The target is ribosomal silencing factor RsfS from Ignavibacteriota.

Target sequence: MAVTVKKPRTVKGFATLCAQLAAEKLAENIQILDLTKIESAPADYFVICTCQSDTQVRAVAGIVEQGGKEAGSGIPRSEGWDSQWIIIDFFDVVVHIMHHEARDFYKLEKMWSDAEFSILNENSNVVPLKAPTKNSKKSVEIVPEKE

Starting minibinder sequence: MSFKKKLIKKAKKKLKEAIDNPMSLRIIIIYALILIQIFDRIDDDDDDDDDDDDELIDLMKEALRQSRAFRKRRRNQ

Backbone model:
Amino acid sequence: MAVTVKKPRTVKGFATLCAQLAAEKLAENIQILDLTKIESAPADYFVICTCQSDTQVRAVAGIVEQGGKEAGSGIPRSEGWDSQWIIIDFFDVVVHIMHHEARDFYKLEKMWSDAEFSILNENSNVVPLKAPTKNSKKSVEIVPEKE
Amino acid sequence: MSFKKKLIKKAKKKLKEAIDNPMSLRIIIIYALILIQIFDRIDDDDDDDDDDDDELIDLMKEALRQSRAFRKRRRNQ
């Protein structure tokens, strides 16, 4: 599905656009974090995605940067172009494009575990990652003892 | 000085510098994440330094606030 770049009316819509642009370059494990209820958050939304190569990291960052500019964000600031972790800073939305090794090492989403997490489904629509569940208890005393 | 204690000291220093000069959001997040991983991986056999933990959390929050304020001013220019 081709992503049509049109000017989003909301910050959440802009974060969604960034996620869709990353998906167009085949980024994986794309998460949208709603930080609007978190004190001291550096932005309203994070978009975090995973790439399999350094070349893909730069390609995804390029399409996100260009697509965000075309959608009316102005010129974003960016960091980390010579690394496995590029940040594209649209102020209200910050996009993290990470090589899978960096994603696994830093576990960026752990710092923001209280955020509301969303993903893109196969139709490129935003859906919640985790719905409340009544049976999410995992209080299992497992002591593997072998004599 | 243990490697973990050296890393905490370096992270505190970097966060204090970022409060005064928050040019890089990436650096602030890197050191905050390192600290979170250190606290998650350390057995709690050292509980006599609670003030250091509170100071570190406060430093992370202040550095993030200053980063957002700086980025807001930069956006408005």
């Amino acid at each position: 599905m081709a992503v049509t770049v049109k000017k989003p009316r909301t910050v959440k819509g802009f974060a969604t656009l960034c996620a869709q642009l990353a998906a167009e370059k085949l980024a994986e494990n794309i998460q949208i974090l709603d930080l609007t209820k978190i004190e001291s958050a550096p932005a309203d939304y994070f978009v975090i995605c995973t790439c399999q190569s350094d070349t893909q990291v730069r390609a995804v960052a390029g399409i996100v940067e260009q697509g965000g500019k075309e959608a009316g964000s102005g010129i974003p600031r960016s960091e980390g172009w010579d690394s496995q972790w590029i940040i594209i800073d649209f102020f209200d939305v910050v996009v993290h494009i990470m090589h899978h090794e960096a994603r696994d090492f830093y576990k960026l989403e752990k710092m923001w575990s209280d955020a509301e997490f969303s993903i893109l489904n196969e139709n490129s629509n935003v859906v919640p990652l985790k719905a409340p569940t009544k049976n999410s208890k995992k209080s299992v005393e497992i002591v593997p003892e072998k004599e | 000085m243990s490697f973990k204690k050296k890393l905490i000291k370096k992270a505190k220093k970097k966060l204090k510098e970022a409060i005064d000069n928050p040019m890089s959001l990436r650096i602030i997040i890197i050191y905050a994440l390192i600290l979170i991983q250190i606290f998650d991986r350390i057995d709690d056999d050292d509980d006599d330094d609670d003030d250091d933990d509170d100071e570190l959390i406060d430093l992370m929050k202040e550095a993030l606030r200053q980063s957002r304020a700086f980025r807001k001013r930069r956006r408005n220019q």

All structures and outcomes here are computed predictions, with no laboratory measurement behind them.

In the first step, Arg26→Tyr with Leu33→Ala is predicted to weaken binding greatly. Both sit on the binder's second helix. Arg26 lies against target Glu79, Gly80 and Ile87 and hydrogen-bonds to Glu79, Ser83 and Trp85, while Leu33 rests on the target's Trp85, Tyr106, Leu108 and Met111. The variant cannot be placed reliably, so we cannot tell which change matters. The starting design remains the template, the best design so far, on which each step builds.

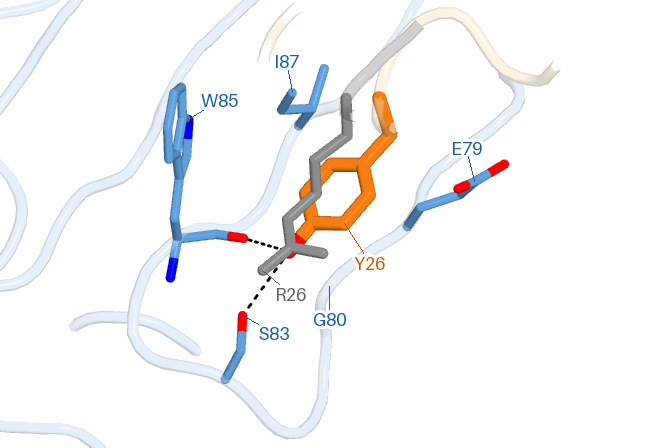
Arg26→Tyr near target Glu79, Ser83 and Trp85, with the old side chain gray, the new one orange and target residues blue. These views use one predicted model apiece and draw its polar contacts as dashes; the discussion ignores those that don't recur across predictions.

With Lys61→Arg and Arg68→Ala, on the third helix, the binder is expected to bind far less tightly. Lys61 only leans on target Ser40. Arg68 does much more: it hydrogen-bonds to the backbone of target Ala41, lies across Pro42, Ala43 and Phe91, and forms a salt bridge with Asp44. No convincing complex emerges, and since alanine has neither arginine's reach nor its charge, I suspect position 68. The template stays.

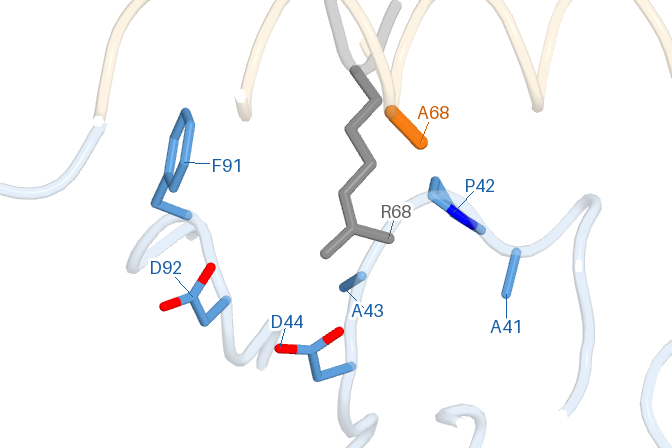
Arg68→Ala beside target Ala41, Pro42, Asp44 and Phe91.

The variant carrying Ser24→Lys, Arg65→Thr and Arg68→Ala is predicted to perform far worse than the template and is dropped. Ser24, in the loop before the second helix, hydrogen-bonds to target Glu79, whereas Arg65 merely grazes target Ser40. Again there is no dependable binding mode. The recurrence of Ala68 strengthens my suspicion, though disturbing Ser24 could also contribute.

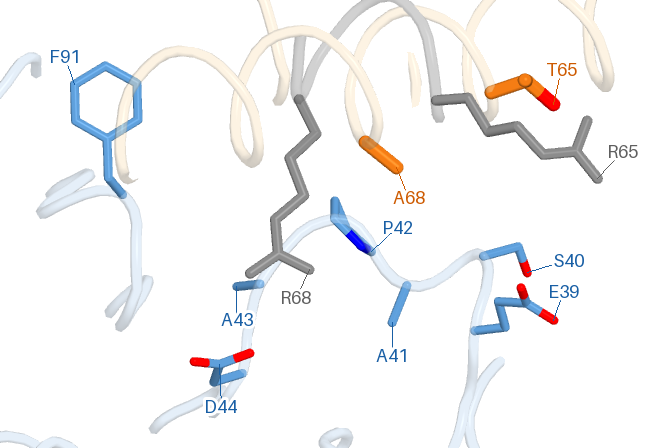
Arg68→Ala and Arg65→Thr along the target stretch from Glu39 to Asp44.

Arg68→Phe with Arg75→Leu gives a much poorer predicted binder, which is also discarded. Arg75 lies on target Phe91 and pairs with Asp92, so both substitutions remove an arginine from an acidic partner. The variant has no settled placement. Phenylalanine offers bulk at 68 but no charge or side-chain hydrogen bonds, which suggests that filling the space is not enough.

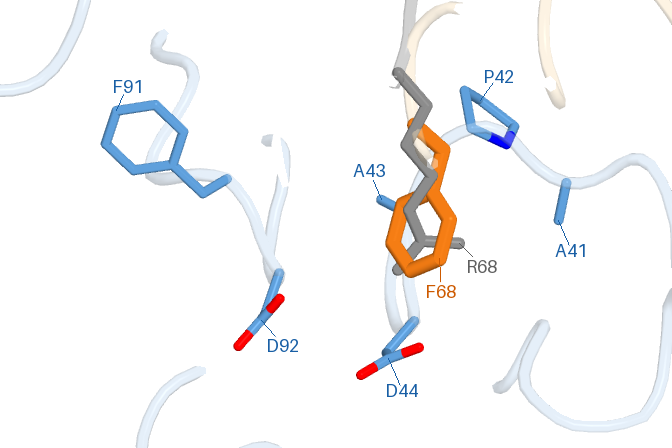
Arg68→Phe near target Pro42, Asp44, Phe91 and Asp92.

With Ile36→Phe and Arg75→Tyr included, the binder is predicted to outbind the template. On the second helix, Ile36 touches only target Met111, while the broader phenylalanine also covers Lys110. Tyr75 stays on target Phe91 and gives up the salt bridge to Asp92, which the binder's Arg68 takes over. The added ring surface plausibly outweighs two losses elsewhere, Asp40's salt bridge to target Lys110 and Leu25's contact with target Pro42. Both substitutions enter the template.

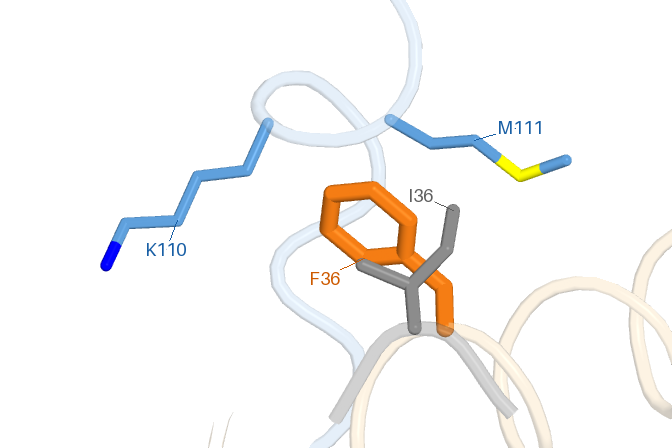
Ile36→Phe against target Lys110 and Met111.

Arg68→Met with Arg71→Val sharply weakens predicted binding and is not kept. Arg71, one turn along from Arg68, hydrogen-bonds to the backbone of target Pro42 and Phe91 and forms a salt bridge with Asp89. Neither replacement side chain can make such bonds, and the model finds no trustworthy complex. Together the two arginines appear to fasten the third helix to the target's loops.

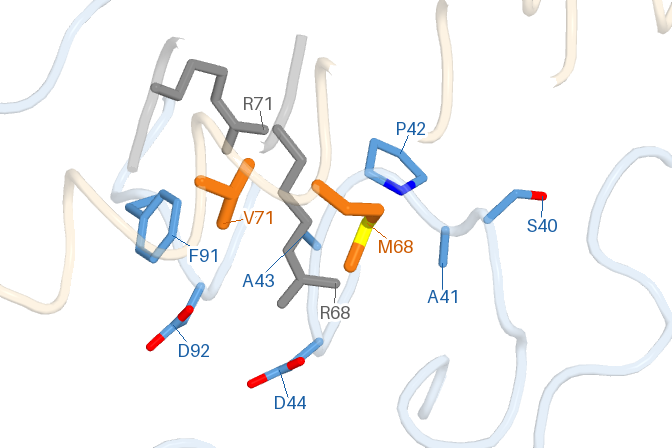
Arg68→Met and Arg71→Val, laid onto the earlier design's pose, near target Pro42, Asp44 and Phe91.

With Leu33→Ala and Leu64→Phe, the binder is expected to bind more tightly, and this becomes the template. Ala33 surrenders most of leucine's hydrophobic contacts, only brushing target Tyr106 and Met111. On the third helix, Leu64 touches just target Pro42 at this stage, and Phe64 adds Trp112. The binder also shifts, bringing its Ile29 onto target His96 and its Ile34 onto target Tyr106. Perhaps a smaller side chain on one helix and a larger one on the other let it settle better, but their effects cannot be separated.

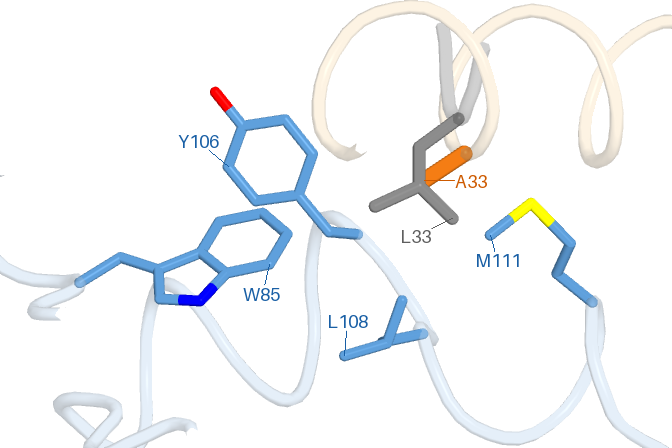
Leu33→Ala facing target Trp85, Tyr106, Leu108 and Met111.

The Arg41→Glu, Arg74→Trp variant is predicted to perform about on par with the template and is not adopted. Binder position 41 makes no lasting contact either way. Arg74 forms a salt bridge with target Asp89 but lies against the like-charged Arg77. Tryptophan keeps the Arg77 contact while shedding both attraction and repulsion, which may roughly cancel. The binder's Tyr75 gains hydrogen bonds to the backbone of target Arg77 and Asp89, with no evident net benefit.

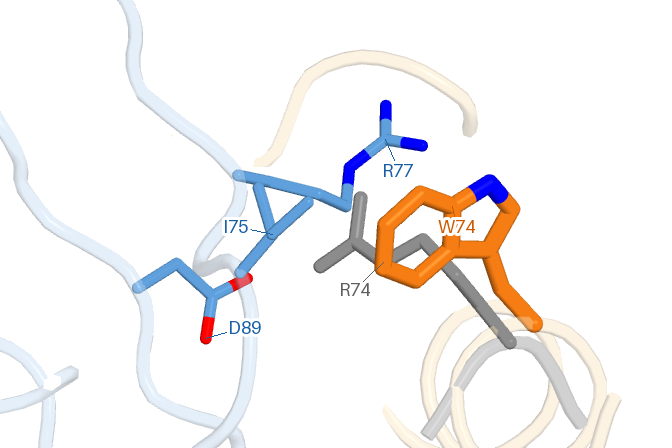
Arg74→Trp near target Ile75, Arg77 and Asp89.

Arg26→Tyr with Tyr75→Arg makes a far worse predicted binder, so the template stands. Tyr26 preserves most of arginine's contacts, but the backbone hydrogen bonds from binder residues 25 and 26 to target Glu79 both disappear. Arg75 recovers its salt bridge to target Asp92, while the binder's Arg68 and Lys72 slip off target Phe91. A rigid ring at 26 may push the start of the helix away from the target strand.

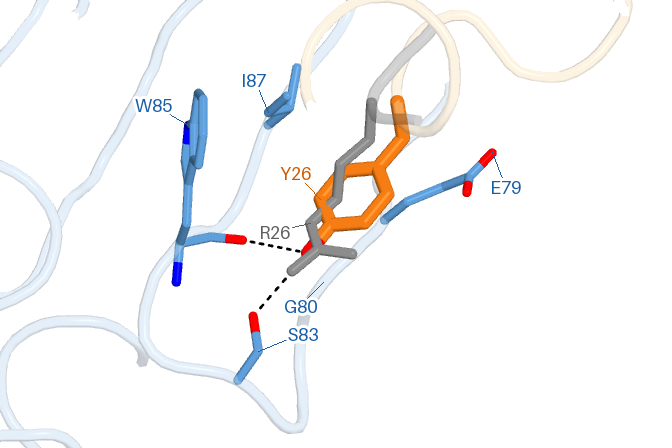
Arg26→Tyr among target Glu79, Gly80, Ser83, Trp85 and Ile87.

Carrying Arg26→Tyr and Arg74→Glu, the binder is expected to fall well short of the template, and the pair is set aside. Glu74 trades the salt bridge to target Asp89 for one to Arg77, which looks reasonable. Yet the same two backbone bonds to target Glu79 are lost. Tyr26 has now accompanied a large drop with three different partners, making it the likely cause.

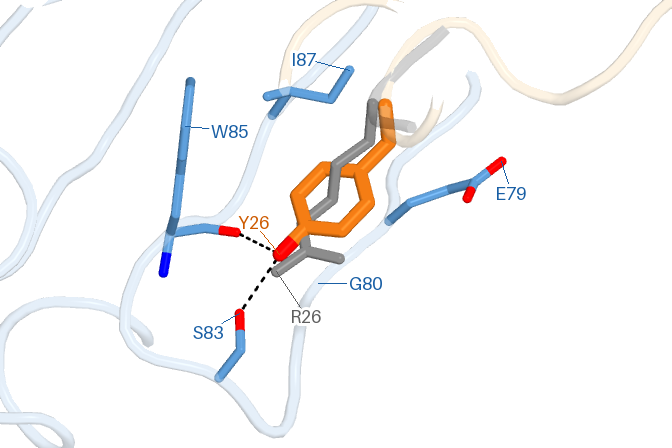
Arg26→Tyr beside target Glu79, Gly80 and Trp85.

Ile30→Lys, Arg74→Trp and Tyr75→Phe together strengthen predicted binding, and all three join the template. Lys30 lies on target Trp85 and Tyr106 as isoleucine does, presumably through its aliphatic stem. Trp74 again rests on target Arg77 without repelling it. Where Tyr75 touches only target Phe91, Phe75 reaches Arg77, Asp89, Phe90 and Phe91. Elsewhere, the binder's Arg26 gains packing on target Trp85, and its Ile29 exchanges target His96 for Leu108. Since Trp74 brought no clear gain earlier, I lean toward the better-seated Phe75 as the explanation, though nothing isolates it.

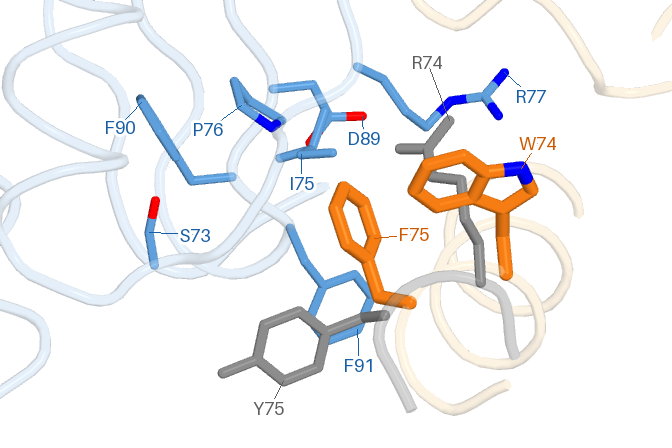
Tyr75→Phe and Arg74→Trp against target Arg77, Asp89, Phe90 and Phe91.

With Arg71→Leu and Phe75→Val, the binder is expected to bind much less tightly, and neither is retained. Leu71 touches target Arg77 and Phe91 but loses the Asp89 salt bridge and both hydrogen bonds to the target backbone. Val75 seems too short to hold any contact. The binder's Met23, Arg65 and Arg68 also lose hydrogen bonds, to target Arg77, Ser40 and Ala41 respectively, suggesting a wider loosening.

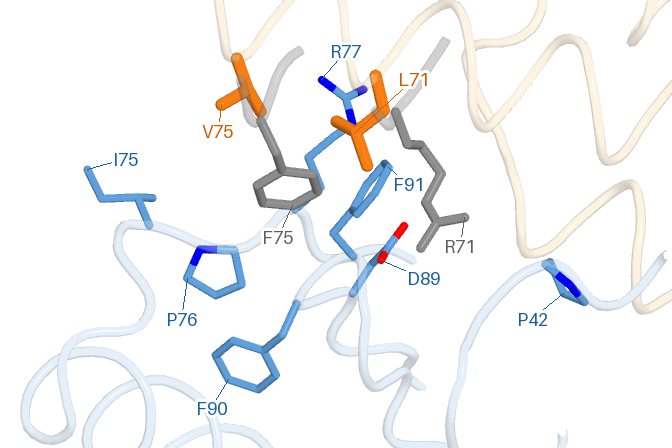
Arg71→Leu and Phe75→Val near target Pro42, Arg77, Asp89 and Phe91.

The Leu25→Tyr, Phe75→Asn variant is predicted to perform far below the template and is dropped. Leu25, at the start of the second helix, sits on target Val94 while its backbone bonds to Glu79. Tyrosine may be too large there, and the small, polar asparagine is a poor substitute for the ring at 75. Without a reliable model of the complex, both explanations remain conjecture.

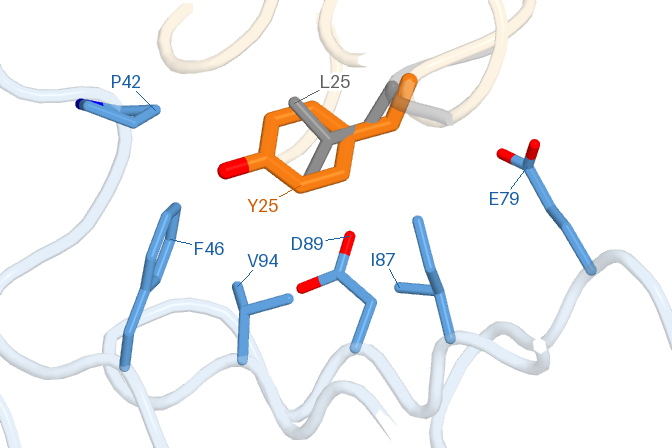
Leu25→Tyr near target Pro42, Phe46, Ile87 and Val94.

Arg26→Met with Phe75→Ile yields a worse predicted binder, though the drop is less severe, and the template is unchanged. Flexible Met26 keeps arginine's packing and the backbone bond to target Glu79, but loses the hydrogen bonds to Ser83 and Trp85. Ile75 retains only target Phe91, and the binder's Met23 loses its backbone bond to target Arg77. Hydrophobic character alone probably falls short at one or both positions.

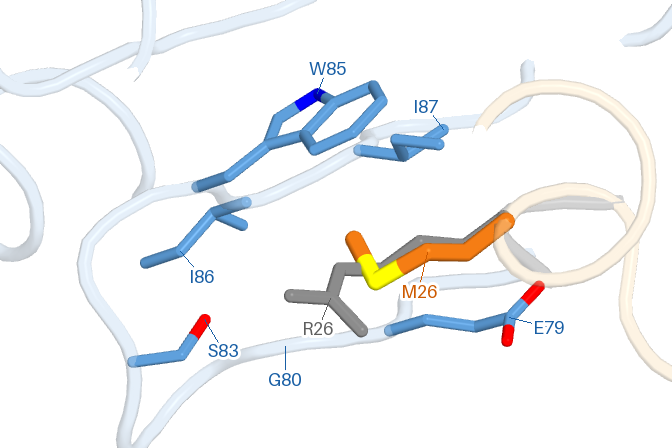
Arg26→Met beside target Glu79, Ser83, Trp85 and Ile87.

With Leu25→Asp and Phe36→Tyr present, the binder is predicted to underperform the template by a wide margin, so both are left behind. Tyr36 covers target Lys110 and Met111 just as phenylalanine does. Asp25 keeps the backbone bond to target Glu79, but abandons Val94 and puts a negative charge near Asp89. The binder's Arg26 also loses its bond to target Ser83. A carboxylate in this hydrophobic spot, next to another acid, is the more plausible culprit.

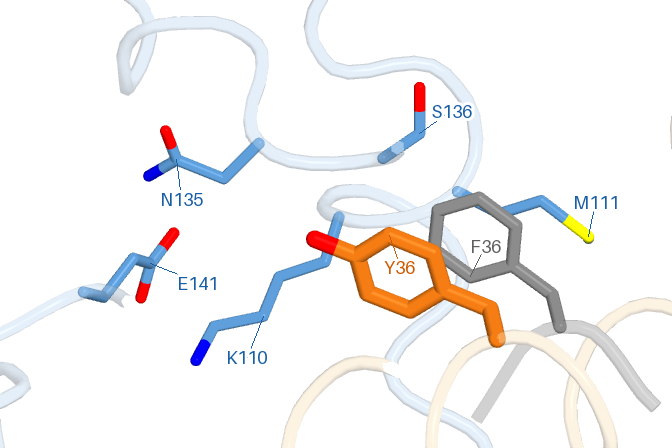
Phe36→Tyr near target Lys110 and Met111.

Met23→Ser, Arg26→Lys and Arg41→Glu leave predicted binding essentially unchanged and are not carried forward. Binder residue 23 bonds to target Arg77 through its backbone, which serine does equally well, and 41 remains uninvolved. Lys26 loses contact with target Gly80 but keeps the hydrogen bonds to Glu79, Ser83 and Trp85. Set beside tyrosine and methionine, this suggests that position 26 suits a long, flexible chain with a positive, hydrogen-donating tip.

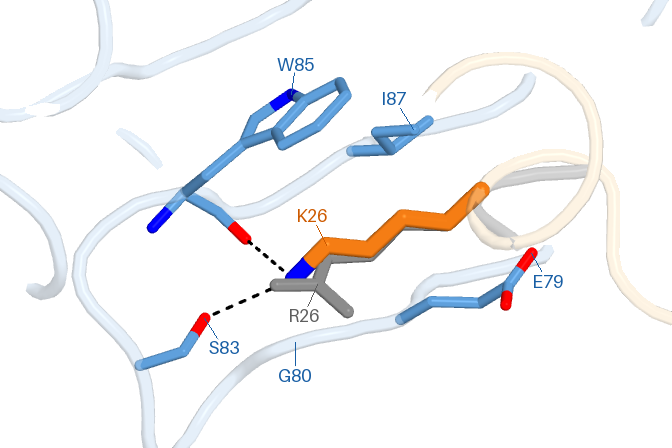
Arg26→Lys near target Glu79, Ser83, Trp85 and Ile87.

With Arg41→Glu and Lys61→Ala, the binder is expected to bind about as tightly, and the template stays. Glu41 again has no steady partner, and Ala61 hardly reaches target Ser40, on which lysine rests. That contact seems dispensable, which fits the view that losing Arg68, rather than Lys61, drove the drop in the second step.

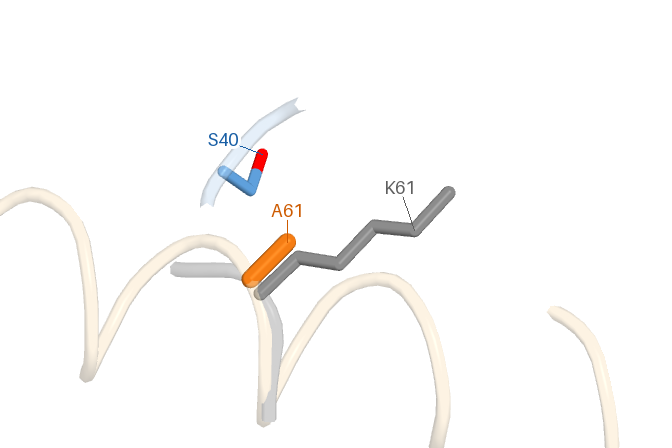
Lys61→Ala beside target Ser40.

The best design overall is the template from step eleven, carrying Ile30→Lys, Leu33→Ala, Ile36→Phe, Leu64→Phe, Arg74→Trp and Arg75→Phe. Its interface is modelled with confidence, and it is predicted to bind far better than the starting design.

Final sequence: MSFKKKLIKKAKKKLKEAIDNPMSLRIIIKYAAILFQIFDRIDDDDDDDDDDDDELIDLMKEAFRQSRAFRKRWFNQ

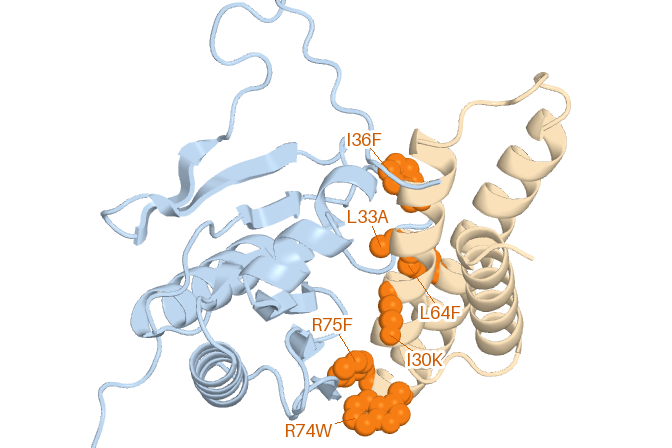
The whole final complex, with the target pale blue, the binder pale orange and side chains that differ from the start as orange spheres.

Against RsfS, the predictions favor polar anchors flanked by aromatic packing. The binder's third helix wants arginine at 68 and 71, bonding to the target's loop backbone and pairing with its Asp44 and Asp89. The second helix wants leucine at 25 against target Val94 and arginine or lysine at 26 reaching target Ser83 and Trp85, with both backbones bonded to target Glu79. Phenylalanine is favored at 36 over target Lys110 and Met111, at 64 on Pro42 and Trp112 (together with alanine at binder position 33), and at 75 beside Phe90 and Phe91. Binder positions 23, 41 and 61 look tolerant, and 74 accepts arginine or tryptophan. The predictions argue against uncharged replacements at 68 or 71, tyrosine or methionine at 26, aspartate or tyrosine at 25, and smaller side chains at 75, though each of these preferences is inferred from substitutions made in combination.